Side-chain choices in a nanobody against a PemK/MazF family toxin

An isoleucine on one strand of the target meets the nanobody in two ways, offering a greasy side chain to lean against and a backbone to hydrogen-bond with. The target is a bacterial PemK/MazF family toxin from a type II toxin-antitoxin system. Every structure and binding effect described here is computed, and none has been measured.

Target sequence: MRRIVRGEVWIVDLGYQGKIRPCVVISQEPEDIDRDLRTVAPFTTQPRRSRFEVPLDVPALSREKSVVDAQNLMTTTSSKFLRKVGRLSGVQLDEVCAAARAWLEL

Starting nanobody: EVQLVESGGGLVQPGGSLTLSCAASGFTVSNYLMAWYRQAPGKKRELVAGILGGDVTFYMDSVKGRFTISRDNAKNSVYLQMNSLRAEDTAVYYCARSADTILLSIDEAHWGQGTLVTVSS

Predicted structure:
Amino acid sequence: MRRIVRGEVWIVDLGYQGKIRPCVVISQEPEDIDRDLRTVAPFTTQPRRSRFEVPLDVPALSREKSVVDAQNLMTTTSSKFLRKVGRLSGVQLDEVCAAARAWLEL
Amino acid sequence: EVQLVESGGGLVQPGGSLTLSCAASGFTVSNYLMAWYRQAPGKKRELVAGILGGDVTFYMDSVKGRFTISRDNAKNSVYLQMNSLRAEDTAVYYCARSADTILLSIDEAHWGQGTLVTVSS
Repeated sequence: MRRIVRGEVWIVDLGYQGKIRPCVVISQEPEDIDRDLRTVAPFTTQPRRSRFEVPLDVPALSREKSVVDAQNLMTTTSSKFLRKVGRLSGVQLDEVCAAARAWLEL
Repeated sequence: EVQLVESGGGLVQPGGSLTLSCAASGFTVSNYLMAWYRQAPGKKRELVAGILGGDVTFYMDSVKGRFTISRDNAKNSVYLQMNSLRAEDTAVYYCARSADTILLSIDEAHWGQGTLVTVSS
């Protein structure tokens, strides 16, 4: 399986309406018996000041102040992952995952 | 006003090479996600390659190793070098600029008018 690690930021082809955007990987790597899936939280440049949005700076994503939309979780196959562009710090990843857990009430 | 003008399309033999150009005006190409898409007759427009600021590039699997996207900031232009062309690469190729710096979608992008690439023996 393609190696796509939790906390990495990838350019992902989300399929719907040809949308391509950076996403944070929040799921663990599958083993061979598991399905070839990853769950991601996408970045947006249109923040709404939602408590489920996490502001982050990722050097490869340039100067724009971007947020991760942890409410808009998506799951797709490894073939949709186009290019790794970075990796979050442990603190940044914890913030994203906390927002996702809060959204899902987990 | 945002304008994108593609050029460099034409008829080429399988295995041949072609360079597409996208001249941009009304914005600075290095500030946006720039991409090439293509559309074959009767098919949906599909991503071919993209380039972010900082020269990070990405490609669809079927063109990796054959196509190279690049940017010339002095000429405010984006290029697609296409090598080892195949019949299935026949399409109208479009230059696209993201609506913002990192988000690209077909219905929000700025598009050029396209340049035709025909690969046939």

Numbering runs sequentially along each chain, without an antibody scheme. The isoleucine is the target's I20. The binder approaches it and the surrounding surface mainly through two loops, CDR2 and CDR3. Each step below modifies the working design, meaning the best so far, and is judged against it.

Step 1 makes V56D/S105H in the starting nanobody. V56 in CDR2 rests against the target's R83, and S105 in CDR3 against its K19. The pair is predicted to be strongly deleterious and is dropped. No reliable bound arrangement emerges, so contacts cannot explain the result, and neither substitution can be blamed alone.

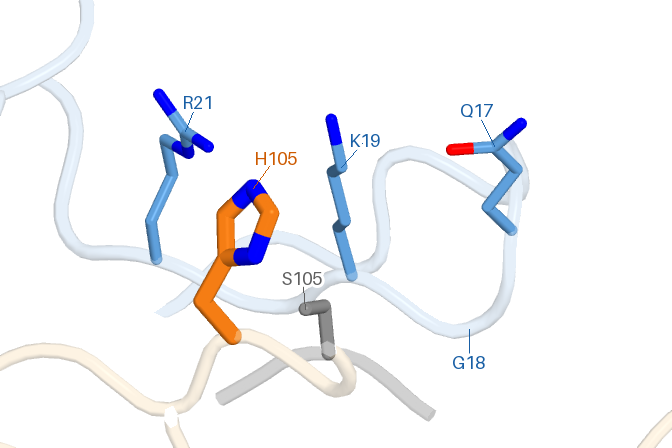
S105H beside target Q17, G18, K19 and R21, with the old side chain in gray, the new one in orange and the target's residues in blue. Dashes in these pictures mark polar contacts in a single prediction; some don't hold up in repeat predictions, and the text doesn't count them.

Step 2, T101S, removes a methyl group from a CDR3 threonine lying against the target's E64. The change is predicted to be neutral, and threonine stays. Serine only grazes the target's S62, which suggests that the methyl contributes little in this setting.

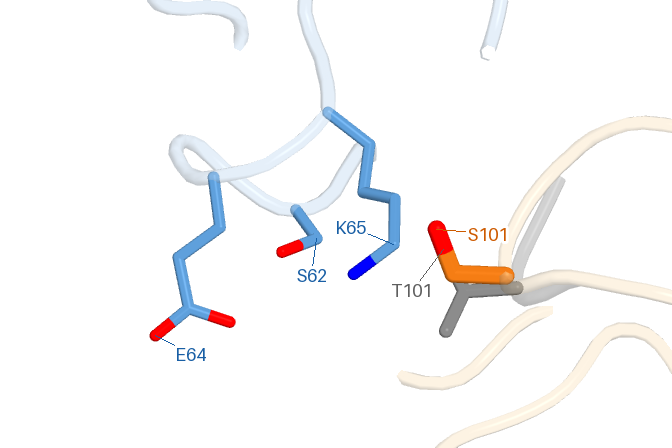
T101S near target S62, E64 and K65.

Step 3 is L52D, at a CDR2 leucine touching the target's I11. The prediction is strongly deleterious, and leucine is retained. The variant cannot be placed on the target with confidence. A likely cause is the cost of stripping water from a carboxylate to put it against a nonpolar side chain.

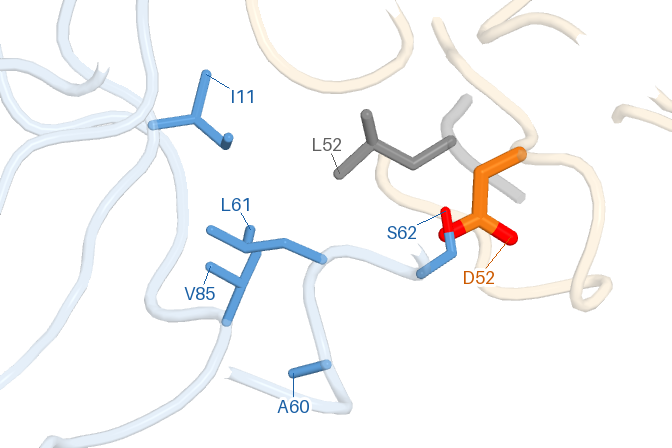
L52D among target I11, A60, L61 and V85.

Step 4 combines F58L/L104Y. In CDR2, F58 nestles against the target's I11, I20 and L82, while in CDR3 the backbone of L104 hydrogen-bonds to that of I20. Together the substitutions are predicted to be strongly deleterious, and both are discarded. There is no dependable model of this complex. Losing the ring at 58 could matter, but this step cannot separate the two changes.

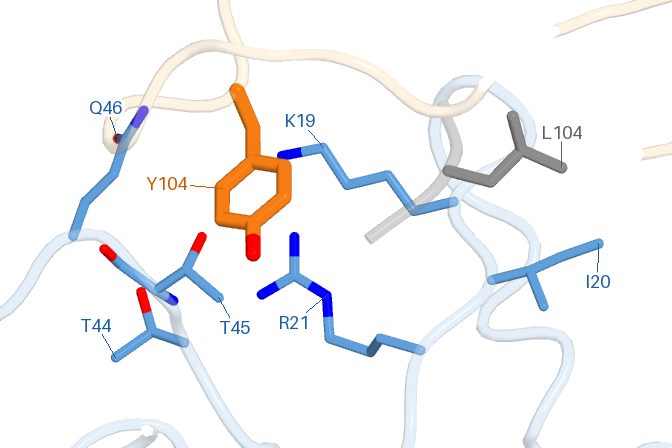
L104Y, laid onto the earlier design's pose, near target K19, I20 and R21.

Step 5, T28S, alters a CDR1 residue with no lasting hold on the target. It is predicted to be neutral and is not adopted. Serine makes no steady contact either, as fits a position outside the interface.

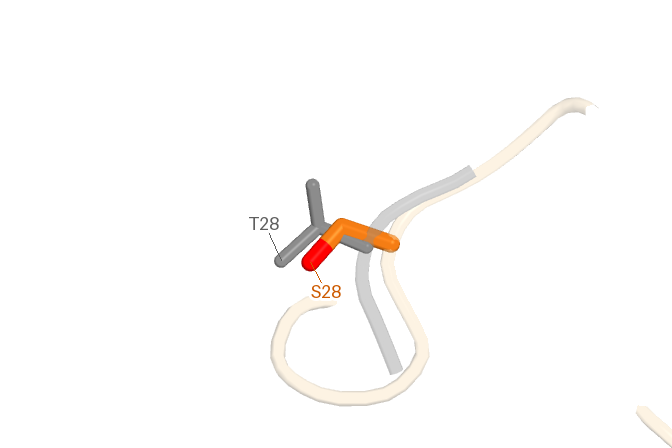
T28S, with no target residue close enough to be drawn.

Step 6 makes L103T, where the CDR3 leucine leans on the target's R21. This substitution is predicted to be beneficial and enters the working design. Threonine touches both K19 and R21 of the target. Elsewhere, binder V56 reaches target L61 and binder D107 hydrogen-bonds to target Y16, while binder D100 loses its bond to target T45. Threonine branches at its beta carbon, a shape that favors an extended backbone, so it may help neighboring L104 pair with the target's strand.

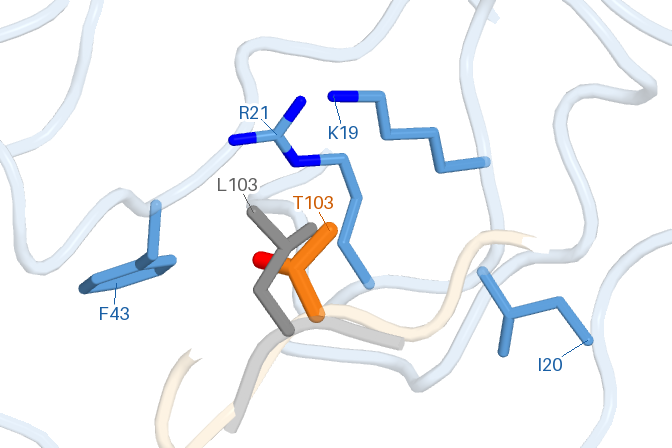
L103T beside target K19, I20, R21 and F43.

Step 7, T103V, swaps a hydroxyl for a methyl on the threonine lying across target K19 and R21. The predicted effect is neutral, so threonine remains. Valine touches the same residues and is also beta-branched, which suggests that shape matters more than the hydroxyl.

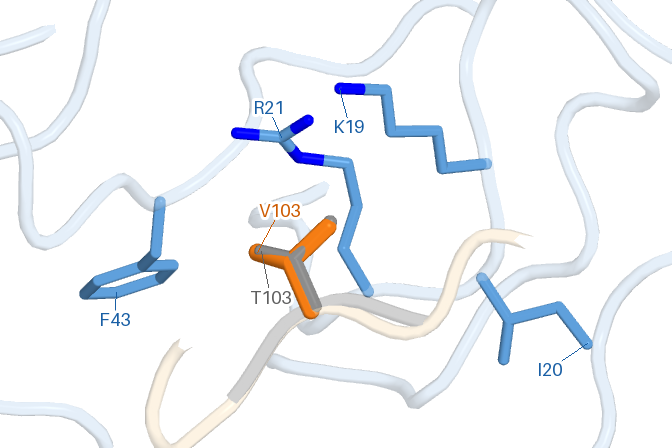
T103V beside target K19, I20, R21 and F43.

Step 8, T103E, replaces the same threonine, next to target K19 and R21, with an acid. It is predicted to be deleterious and is set aside. Glutamate does form salt bridges with both basic residues, but binder L104 loses its packing against target I20, and binder D107 parts from target Y16. Salt bridges near solvent often yield little, and these may not repay the loss of beta branching.

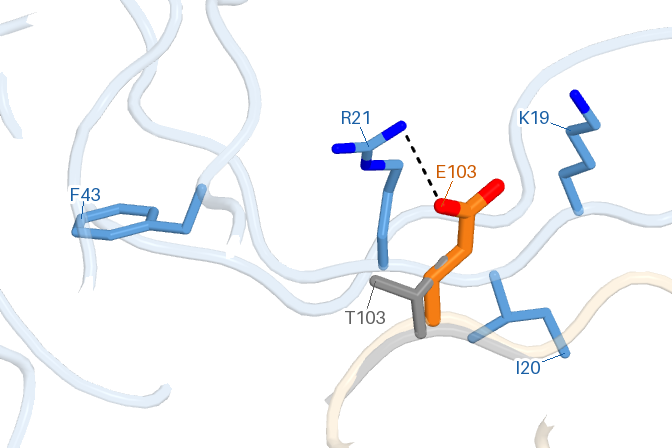
T103E with target K19, I20, R21 and F43.

Step 9 is G54R, at a CDR2 glycine that just brushes the target's A60. Arginine is predicted to be beneficial and is carried forward alongside T103. Its backbone hydrogen-bonds to that of A60. Binder I102 and I106 gain contact with target L61 and Y16, respectively, while binder L52 leaves target I11. Because the new bond involves only main-chain atoms, the gain may come from replacing a flexible glycine and steadying the loop.

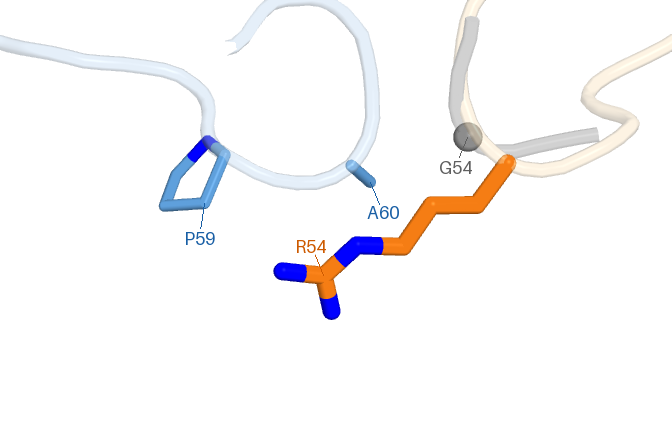
G54R next to target P59 and A60.

Step 10, R54K, exchanges that arginine, bonded through its backbone to target A60, for another basic residue. The exchange is predicted to be neutral, and arginine stays. Lysine preserves the bond, so the guanidinium group appears dispensable. Since both residues are positive, a role for charge remains possible.

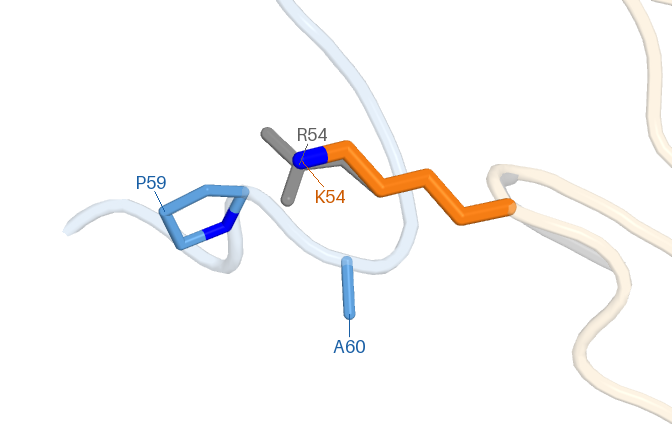
R54K next to target P59 and A60.

Step 11 pairs T57D/L104W. Binder T57 makes a backbone hydrogen bond to target R83, and L104 both bonds to and lies against target I20. The prediction for the pair is strongly deleterious, and neither is kept. Those contacts survive, and D57 even adds a salt bridge to R83. However, binder V56, T101 and I102 lose contacts with target L61, S62 and F43, respectively. One or both substitutions may shift the loops, but their shares are unknown.

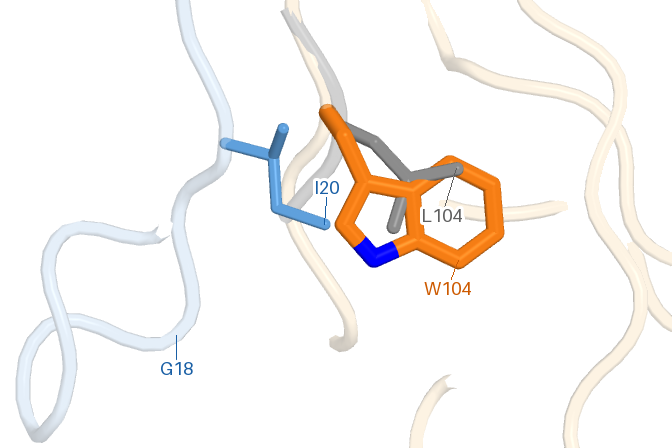
L104W by target G18 and I20.

Step 12 makes F58L alone, at the ring seated among target I11, I20 and L82. It is predicted to be strongly deleterious, so phenylalanine remains. Leucine still meets I11 and L82 but falls short of I20, and the salt bridge from binder D61 to target R2 also goes. The patch seems to need the breadth of the ring. This substitution could account for step 4, although L104Y is never tested alone.

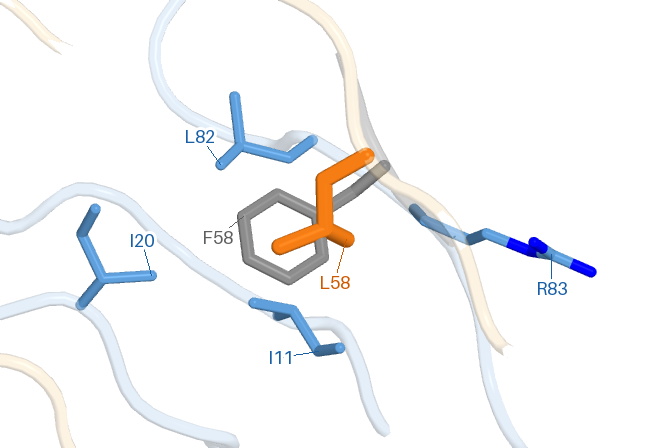
F58L among target I11, I20, L82 and R83.

Step 13 returns to T103V, now with R54 present and the threonine still against target K19 and R21. Again the change is predicted to be neutral and is not taken up. Valine keeps both neighbors, and although binder I102 slips away from target F43 and T44, the two similarly shaped residues appear interchangeable.

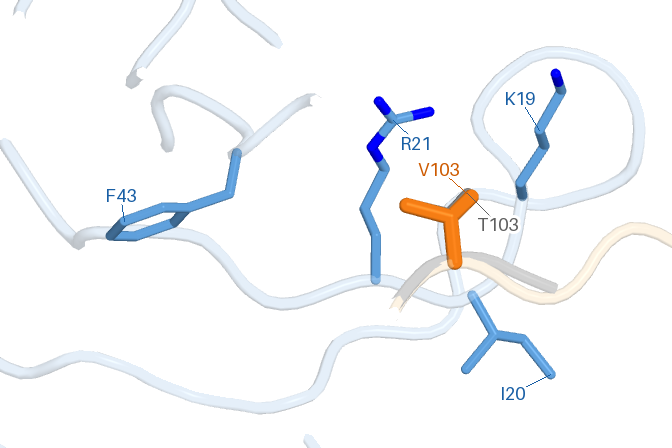
T103V near target K19, I20, R21 and F43.

Step 14, T103I, puts a larger side chain in place of the threonine on target K19 and R21. Isoleucine is predicted to be neutral, leaving the working design unchanged. It extends to target T44 and T45 as well, while binder T101 loses its hydrogen bonds to target S62 and E64. Gains and losses may cancel, and the result again fits a preference for beta branching.

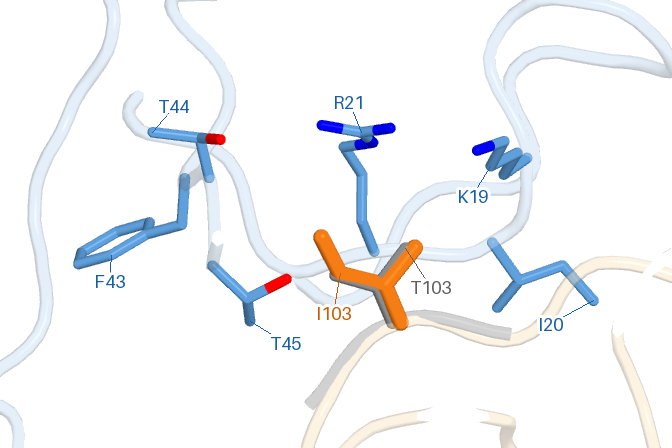
T103I with target K19, R21, T44 and T45.

Step 15 makes S98G/T101S in CDR3. S98 has no persistent contact with the target, whereas T101 hydrogen-bonds to target S62 and E64 and rests against the latter. The combination is predicted to be beneficial, and both substitutions join the working design. G98 stays clear of the target, S101 keeps the hydrogen bonds, and binder G53 gains a backbone bond to target L61. Binder T103 and I106 give up contact with target R21 and Y16, respectively. The loops may be settling differently. T101S was neutral in step 2, but in another background, so the credit cannot go to either change alone.

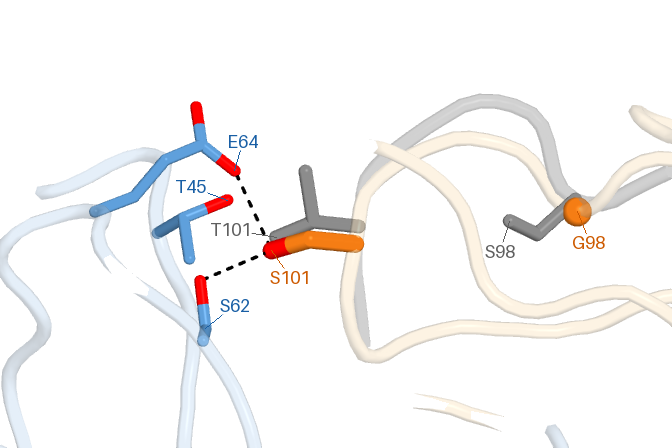
S98G/T101S near target T45, S62 and E64.

Step 16 is N31D, at a CDR1 asparagine that has no stable target contact in the working design. The outcome is predicted to be neutral, and asparagine stays. Aspartate forms a salt bridge with target R63, but at the rim of the interface, competition from water probably leaves little net gain.

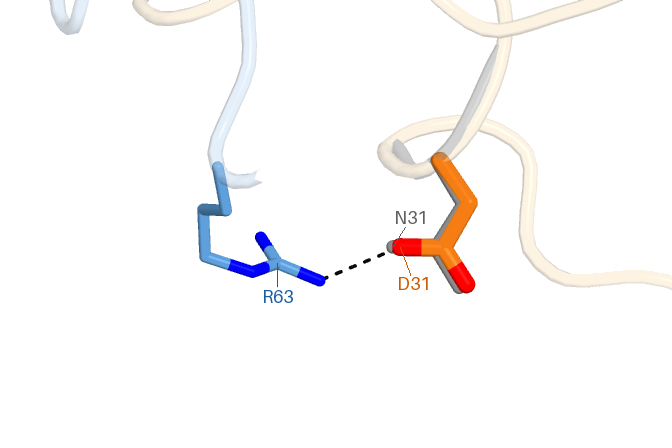
N31D next to target R63.

Step 17, L104F, changes the leucine that meets target I20 through both backbone and side chain. Phenylalanine is predicted to be neutral, and leucine is kept. Both interactions persist, so a ring seems to fit without adding anything. Aromatic character at 104 is therefore unlikely by itself to explain steps 4 and 11.

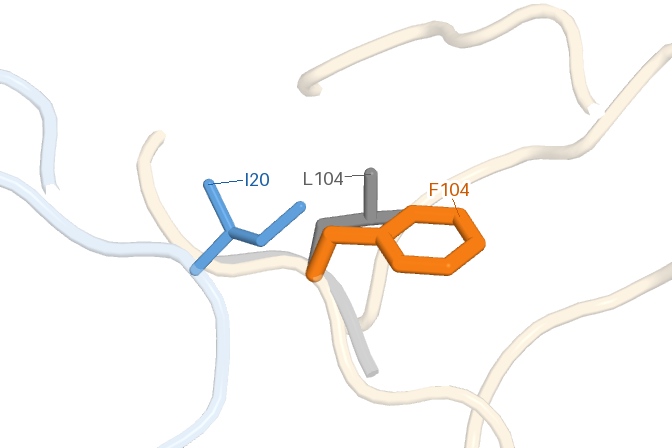
L104F beside target I20.

Step 18 introduces L52W/G53F in CDR2. L52 now leans on target L61, and G53 pairs with the backbone of that same residue. The double substitution is predicted to be strongly deleterious and is rejected. Tryptophan spreads over target I11, P22, L61 and V85, and phenylalanine meets target R63. Yet the backbone bonds from binder positions 53 and 54 to target L61 and A60 disappear, as does the bond from binder S101 to target S62. The added bulk plausibly pries the loops away from the target, though either residue could be responsible.

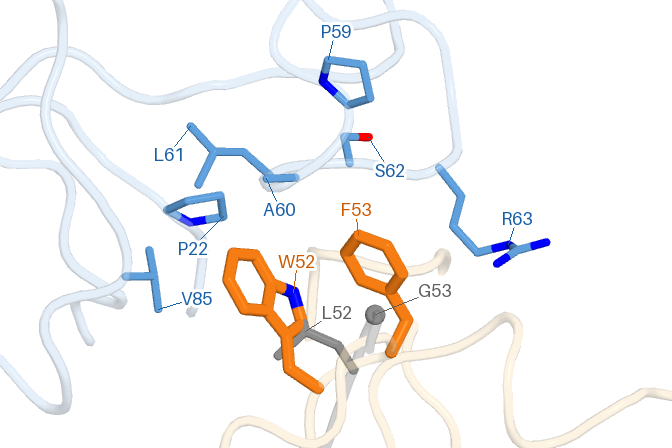
L52W/G53F among target P22, A60, L61, R63 and V85.

The best design overall is the one from step 15, carrying G54R/S98G/T101S/L103T. It is predicted to bind far better than the starting nanobody, and its interface is modelled with confidence.

Final sequence: EVQLVESGGGLVQPGGSLTLSCAASGFTVSNYLMAWYRQAPGKKRELVAGILGRDVTFYMDSVKGRFTISRDNAKNSVYLQMNSLRAEDTAVYYCARGADSITLSIDEAHWGQGTLVTVSS

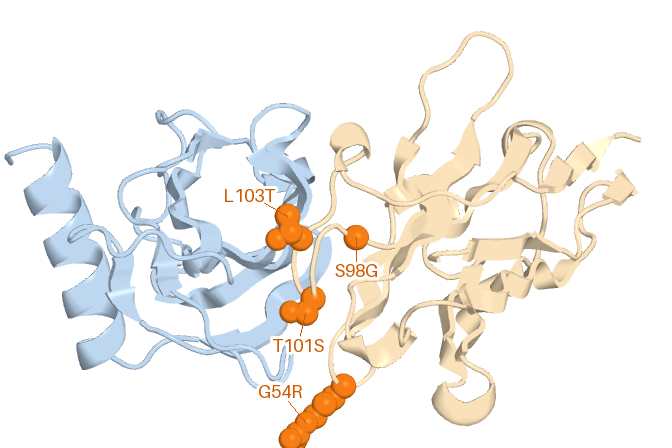
The whole final complex, with the target in pale blue, the binder in pale orange and the side chains that differ from the start as orange spheres.

For this target, the predictions favor a binder that combines hydrophobic contact with backbone pairing. Phenylalanine at binder position 58 covers target I11, I20 and L82, leucine at 52 rests on target L61, and I102, never varied here, lies among target P22, F43, T44, T45 and L61. The binder's backbone at 53, 54 and 104 pairs with target L61, A60 and I20, respectively. The favored residues around these bonds are glycine at 53, arginine or lysine at 54, beta-branched threonine, valine or isoleucine at 103, and leucine or phenylalanine at 104. Serine at 101, favored together with glycine at 98, hydrogen-bonds to target S62 and E64.

The predictions argue against aspartate at binder position 52, glutamate at 103, leucine at 58, and large rings at 52 and 53 together. V56D/S105H and T57D/L104W are disfavored as pairs. None of the variants that place a new acid against the target's basic residues comes out ahead, so preserving the backbone bonds and the nonpolar fit is expected to matter more than adding salt bridges.